Biochemist: The target is a LysR substrate-binding domain-containing protein from Alphaproteobacteria, and the design is a 65-residue minibinder.

Target: MTIELGFNDRYVDLLEERWDVAVRIGRLANSALVARKLVAMRVVLCAAPSYLARRGTPTRLADLGDHDCLGHTNASLAGTTSWAFGKDGTIKVPISGSMCSDNGEALVRAAIAGQGLVYGPRFIAAEALRAGQLSELELDEPPMMLGAAYAITHPTRRPAAKTRAWIDFLAEALPALGTDW

Starting design: SRREFLARWFGADPDSDDGDAVDIIIVYDPETDTFVRTGPRRAGSAMRVFFRRVAAVLREFARQQ

Backbone model:
């Protein structure tokens, strides 16, 4: 079996008419869709040791106002002005900082350089955390729950054998990456 | 909010009824015997990283065949 995962605009119109599997990131809503959990995902607040040595280590949400918070932006949303904490994401904390970007890897690189705090999906920072270039921070409220990646198949059509093999392989291989999530 | 987090990092529509999740559609292409991803061109940066890791895992698996 040959499996290649690519990003190709040529297939966009085909997919509007049918689909074999969807990958859902987030929380699994109550629905008739058949779902297989691939890997759990976490949100993390982190910063470089050099930044913490210079600016101190925050321990409470209220401390974030005294820190350089590197915000994620999006073309349809302005730069980030608050971060959401608490498992349901209901605790909004105002933030400000020297930089924002729509590229999470760029935010992680800036954080490694000691520029500020980054708050986002843990897997974006996993290598830096493993290498000790960033330290995970815990405040007086937990990070928002991100949920998981799920493979979703159509409720009334059984997936083809190749699709099932693809799902089964990913459900085994992705969690085996361990602390990368 | 969770909606804003998913919209920023993953490209979710912040105004959708299911703003707690974002989906990427996969179709099997029999001509190349491959699974191909499609979705909005504005997929968030975290979604792109996620699928890059998925691709790396799949390439390693195929090499062992």
């Amino acid at each position: 079996m040959t499996i290649e995962l690519g990003f190709n605009d040529r297939y966009v119109d085909l997919l509007e008419e049918r689909w074999d599997v969807a990958v859902r990131i987030g929380r699994l809503a109550n629905s008739a869709l058949v779902a297989r959990k691939l890997v759990a995902m976490r949100v993390v607040l982190c910063a470089a040791p050099s930044y913490l040595a210079r600016r101190g280590t925050p321990t409470r949400l209220a401390d974030l106002g005294d820190h350089d918070c590197l915000g994620h932006t999006n073309a349809s949303l302005a730069g980030t002005t608050s971060w959401a904490f608490g498992k349901d994401g209901t605790i909004k904390v105002p933030i400000s900082g020297s930089m924002c970007s729509d590229n999470g890897e760029a935010l992680v690189r800036a954080a490694i350089a000691g520029q500020g705090l980054v708050y986002g999906p843990r897997f974006i920072a996993a290598e830096a955390l493993r290498a000790g270039q960033l330290s995970e921070l815990e405040l007086d409220e937990p990070p928002m729950m991100l949920g998981a990646a799920y493979a979703i198949t159509h409720p009334t059509r059984r997936p083809a054998a190749k699709t099932r093999a693809w799902i089964d392989f990913l459900a085994e291989a992705l969690p085996a990456l361990g602390t990368d999530w | 909010s969770r909606r804003e987090f998913l919209a920023r990092w993953f490209g979710a529509d912040p105004d959708s009824d299911d703003g707690d999740a974002v989906d990427i559609i996969i179709v099997y292409d029999p001509e190349t015997d491959t699974f191909v991803r499609t979705g909005p061109r504005r997929a968030g940066s975290a979604m792109r990283v996620f699928f890059r890791r998925v691709a790396a895992v799949l390439r390693e698996f195929a090499r062992q065949q």

How does it sit?

Structural biologist: Its first strand pairs with target residues 20–25, and its second runs beside target E4. Its first helix leans on target P121, while its second covers a hydrophobic stretch including target F123 and F169. All structures and outcomes here are computed predictions, untested by experiment.

Biochemist: What does R8->Q/F51->Y/V57->L do to affinity?

Structural biologist: It raises predicted affinity, so this mutant becomes the baseline. In the second helix, L57 keeps valine's contact with target F169 and adds W166, A173 and L174, plausibly covering more greasy surface. Y51 trades target V23 for F7, and Q8, in the first helix, gives up target T80. No single mutation can claim the gain.

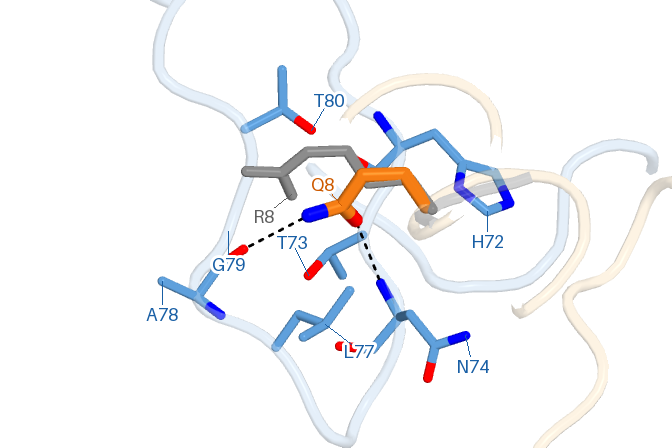
R8->Q near target H72 and T80, with the old side chain gray, the new one orange and target residues blue. In every panel, a dashed line is a polar contact in that particular model; the text follows the consensus of the predictions, so the two can differ.

Biochemist: Does W9->F/R48->K/V49->P sacrifice binding strength?

Structural biologist: Yes, predicted strength falls sharply. The smaller ring at 9 loses target H72 and G104, though it gains I124. P49 loses target I124, and proline may distort the second helix. Position 48 has little contact either way.

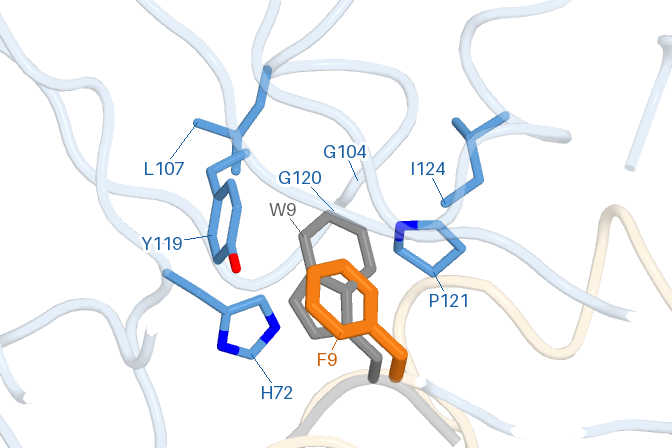
W9->F near target H72, G104 and P121.

Biochemist: Which direction does binding move with V36->T?

Structural biologist: Nowhere; the prediction stays flat, and the baseline stands. On the second strand, valine touches target E4 and Y11, whereas threonine only grazes E4. Those contacts seem to count for little.

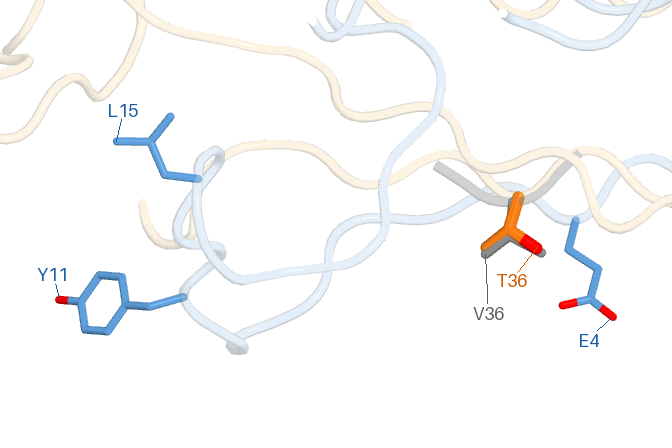
V36->T near target E4 and Y11.

Biochemist: Does R37->L make it bind better?

Structural biologist: Yes, predicted binding goes up, and this is the new baseline. Both side chains touch target L5, but with leucine the backbone hydrogen-bonds to target E4 and G6, and binder G39 also pairs with G6. A nonpolar neighbour for target L5 probably helps the strands zip together.

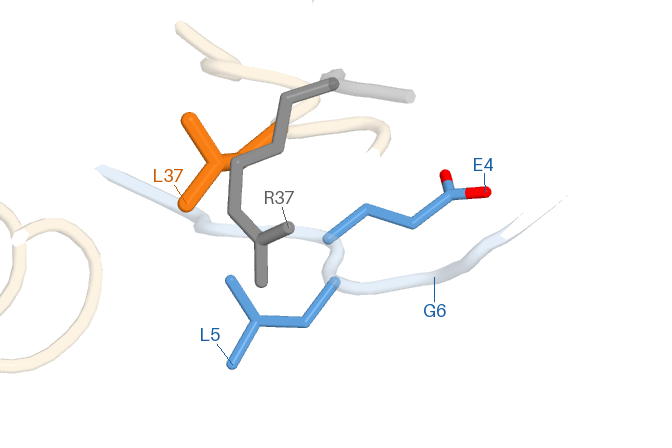
R37->L beside target E4, L5 and G6.

Biochemist: Evaluate D20->N/Y28->R/F50->Y: better, worse or equivalent?

Structural biologist: A much worse binder, by prediction. Loop residue 20 loses its backbone pairing with target R27, and R28 puts positive charge beside target K162. In the second helix, Y50 loses target A149 and L174, perhaps because its hydroxyl suits that hydrophobic pocket poorly. Any of these could contribute.

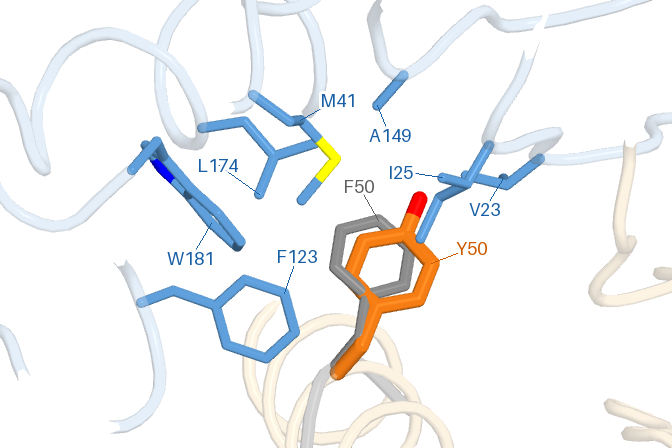
F50->Y among target F123, A149 and L174.

Biochemist: Is Y28->S/L57->Y/F61->L favourable or unfavourable?

Structural biologist: Strongly unfavourable in the model. S28 adds a hydrogen bond to target D20 but leaves A160 and K162. Y57 reaches target L177 while losing W166, F169 and A173, and L61 loses target M1, K162 and A165. Together they seem to loosen the hold on that target helix.

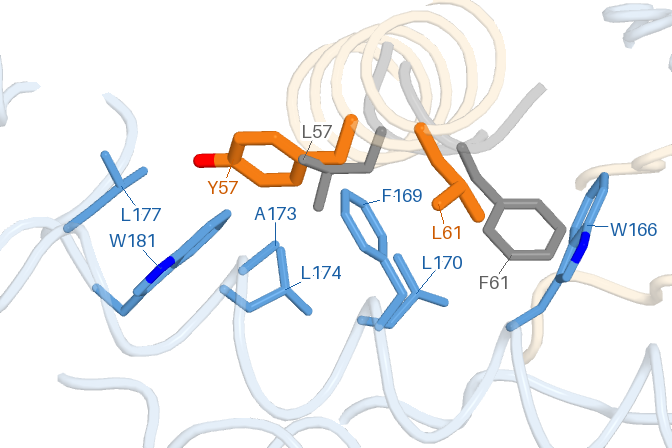
L57->Y/F61->L near target W166, F169 and L177.

Biochemist: How does Q8->M affect affinity?

Structural biologist: Predicted affinity holds steady, so Q8 stays. Both residues hydrogen-bond to target H72 through their backbone. Methionine adds contact with target H72, T73 and N74, apparently for little return from this polar loop.

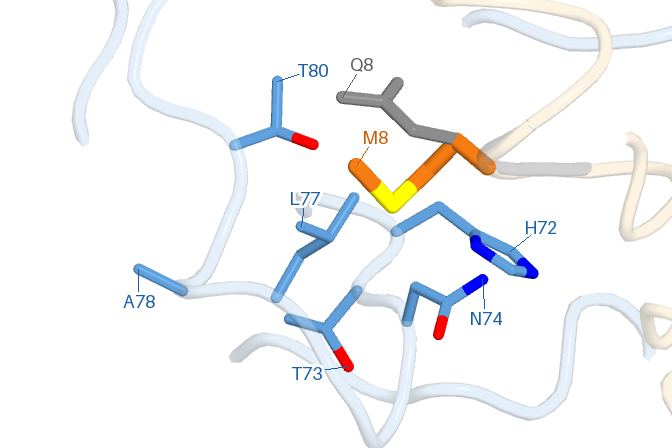
Q8->M beside target H72, T73 and N74.

Biochemist: Does I24->K/F50->Y/Q65->E cost binding strength?

Structural biologist: Yes, a great deal, the model says, despite a salt bridge from terminal E65 to target K162. K24 loses the first strand's backbone pairing with target V23, and Y50 again loses target A149 and L174. Tyrosine is suspect, but neither mutant isolates it.

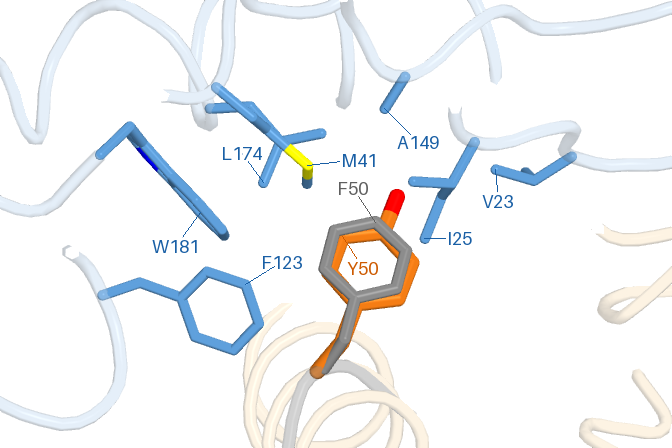
F50->Y among target V23, M41, A149 and L174.

Biochemist: Which way does binding go with D17->E/I25->L/V36->T?

Structural biologist: Upward in the prediction, giving a new baseline. On the first strand, isoleucine touches only target L14, while leucine also reaches Y11, L15, W19 and A22. T36, neutral alone earlier, now hydrogen-bonds to target E4. Loop residue 17 makes no lasting contact before or after. Leucine's fit is a plausible cause, but it isn't isolated.

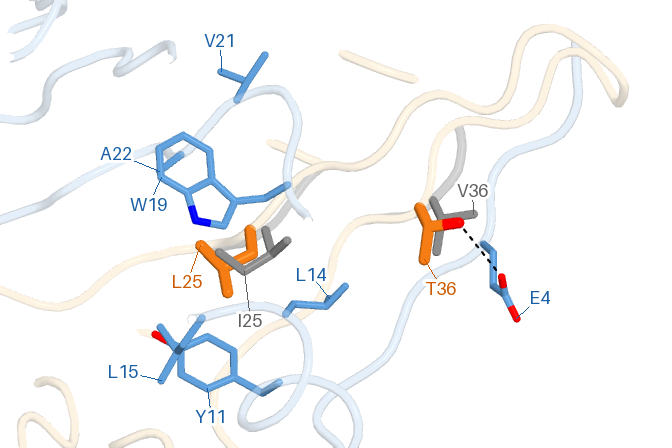
I25->L/V36->T near target E4, Y11, L14 and W19.

Biochemist: Does R2->M/Q8->N/L25->H improve binding?

Structural biologist: No, predicted binding stays about the same, and the baseline is unchanged. M2 removes a positive charge near target R27, and N8 adds hydrogen bonds around target H72 and N74. H25 loses target Y11, L14 and L15. Gains and losses may cancel, or leucine may matter less than its contacts suggest.

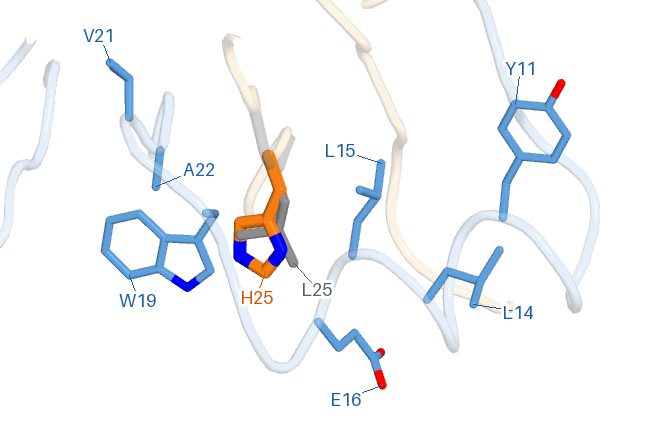
L25->H near target Y11, L14, L15 and W19.

Biochemist: Is F50->R better, worse or equivalent?

Structural biologist: Far worse, as modelled. Arginine keeps target I25, F123 and W181 but loses V23, M41, A149 and L174. This mutation comes alone, so position 50 clearly matters, probably because the pocket needs hydrophobic filling and accommodates charge badly.

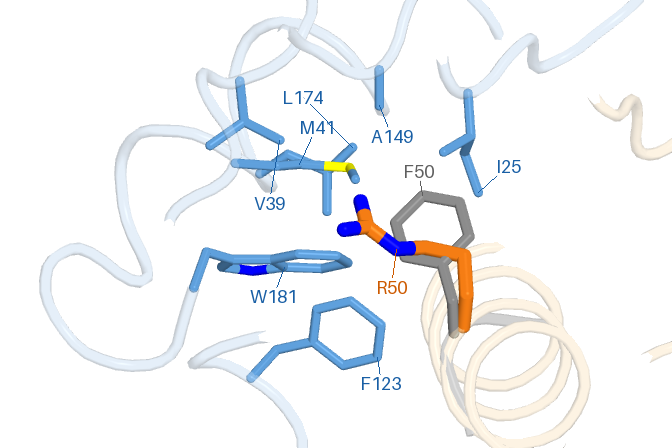
F50->R among target I25, M41, F123 and W181.

Biochemist: Is D20->V/A21->G/L37->F favourable for binding?

Structural biologist: It is predicted to be unfavourable. G21 loses most of alanine's contact with target R24 and may loosen the first strand, while position 20 has little contact either way. F37 keeps the backbone pairing and adds target W166, so its contacts don't explain the drop.

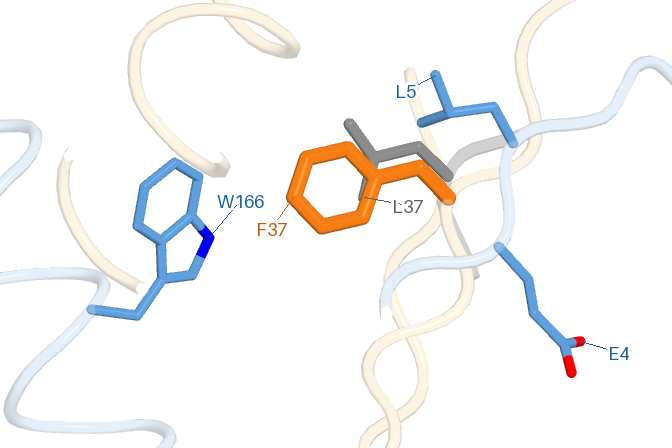
L37->F near target E4, L5 and W166.

Biochemist: What happens to affinity with S45->D?

Structural biologist: Nothing meaningful is predicted, so serine stays. Early in the second helix, aspartate keeps the hydrogen bonds to target H72 and G104 but drops the one to D102. Either small polar residue seems adequate.

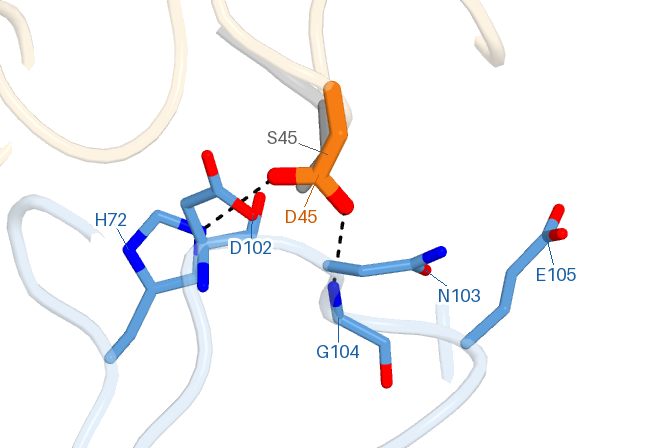
S45->D near target H72, D102 and G104.

Biochemist: Does D23->V/A46->F/R59->K give up binding strength?

Structural biologist: Yes, the predicted loss is large. Position 23 gains backbone pairing with target V23 but forfeits its salt bridge to target R24, and binder V22 unpairs from target I25. F46 extends beyond target I124 to I25, M41, P121 and F123, possibly crowding the pocket around binder F50. K59 weakens contact with target I3.

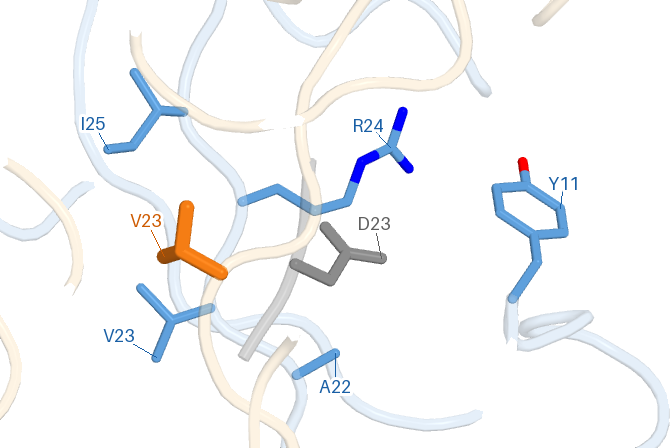
D23->V near target V23, R24 and I25.

Biochemist: Where does I26->V/F35->Y/A43->V take binding?

Structural biologist: Downward, by prediction. On the strands, V26 keeps its pairing and adds target W166, while Y35 adds hydrogen bonds to target T163. Loop residue 43 still touches target F7. Binder Y28 loses target K162, but the contacts don't clearly explain the decline.

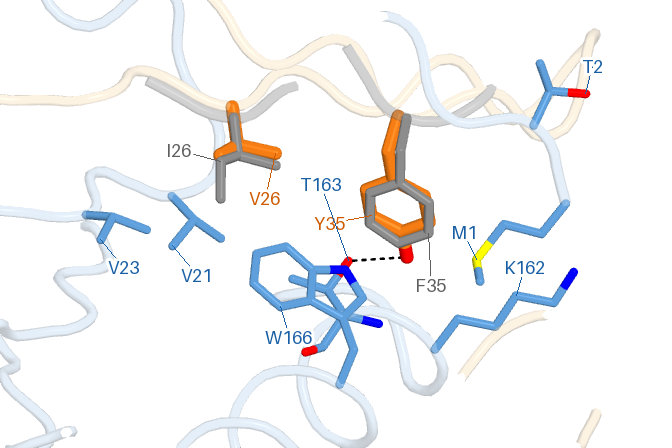
F35->Y/I26->V near target V21, T163 and W166.

Biochemist: Which design is best overall?

Structural biologist: The one carrying R8->Q/D17->E/I25->L/V36->T/R37->L/F51->Y/V57->L. It is predicted to bind far better than the start, with a confidently modelled interface.

Final design: SRREFLAQWFGADPDSEDGDAVDILIVYDPETDTFTLTGPRRAGSAMRVFYRRVAALLREFARQQ

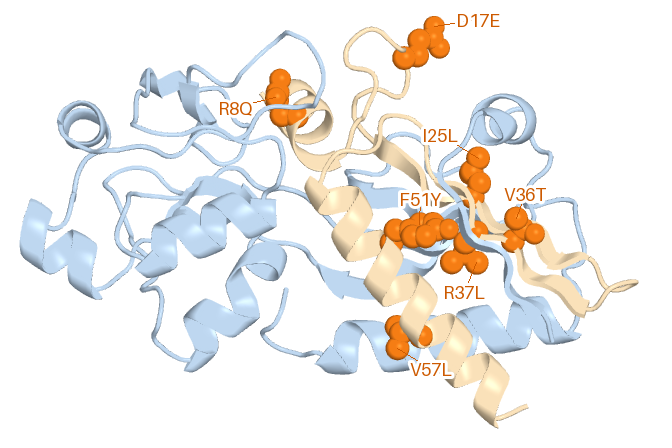
The final complex, with the target pale blue, the binder pale orange and side chains differing from the start as orange spheres.

Biochemist: So what does this target want from a binder?

Structural biologist: The predictions favor backbone pairing along both binder strands, supported by hydrophobic side chains. The firmest evidence is for leucine at 37, beside target L5, and phenylalanine at 50, in the pocket around target F123. Combined mutations also point to binder W9 near target P121, L57 and F61 against target W166 and F169, aromatic Y28 beside target K162, an acid at 23 facing target R24, and perhaps leucine at 25. Binder positions 8, 36 and 45 tolerate the single substitutions tried.

The predictions argue against arginine at 50 and, less certainly, tyrosine there, proline at 49, bulk at 46, positive charge at 28 and anything that unpairs the strands. Extra contacts alone don't guarantee better predicted binding.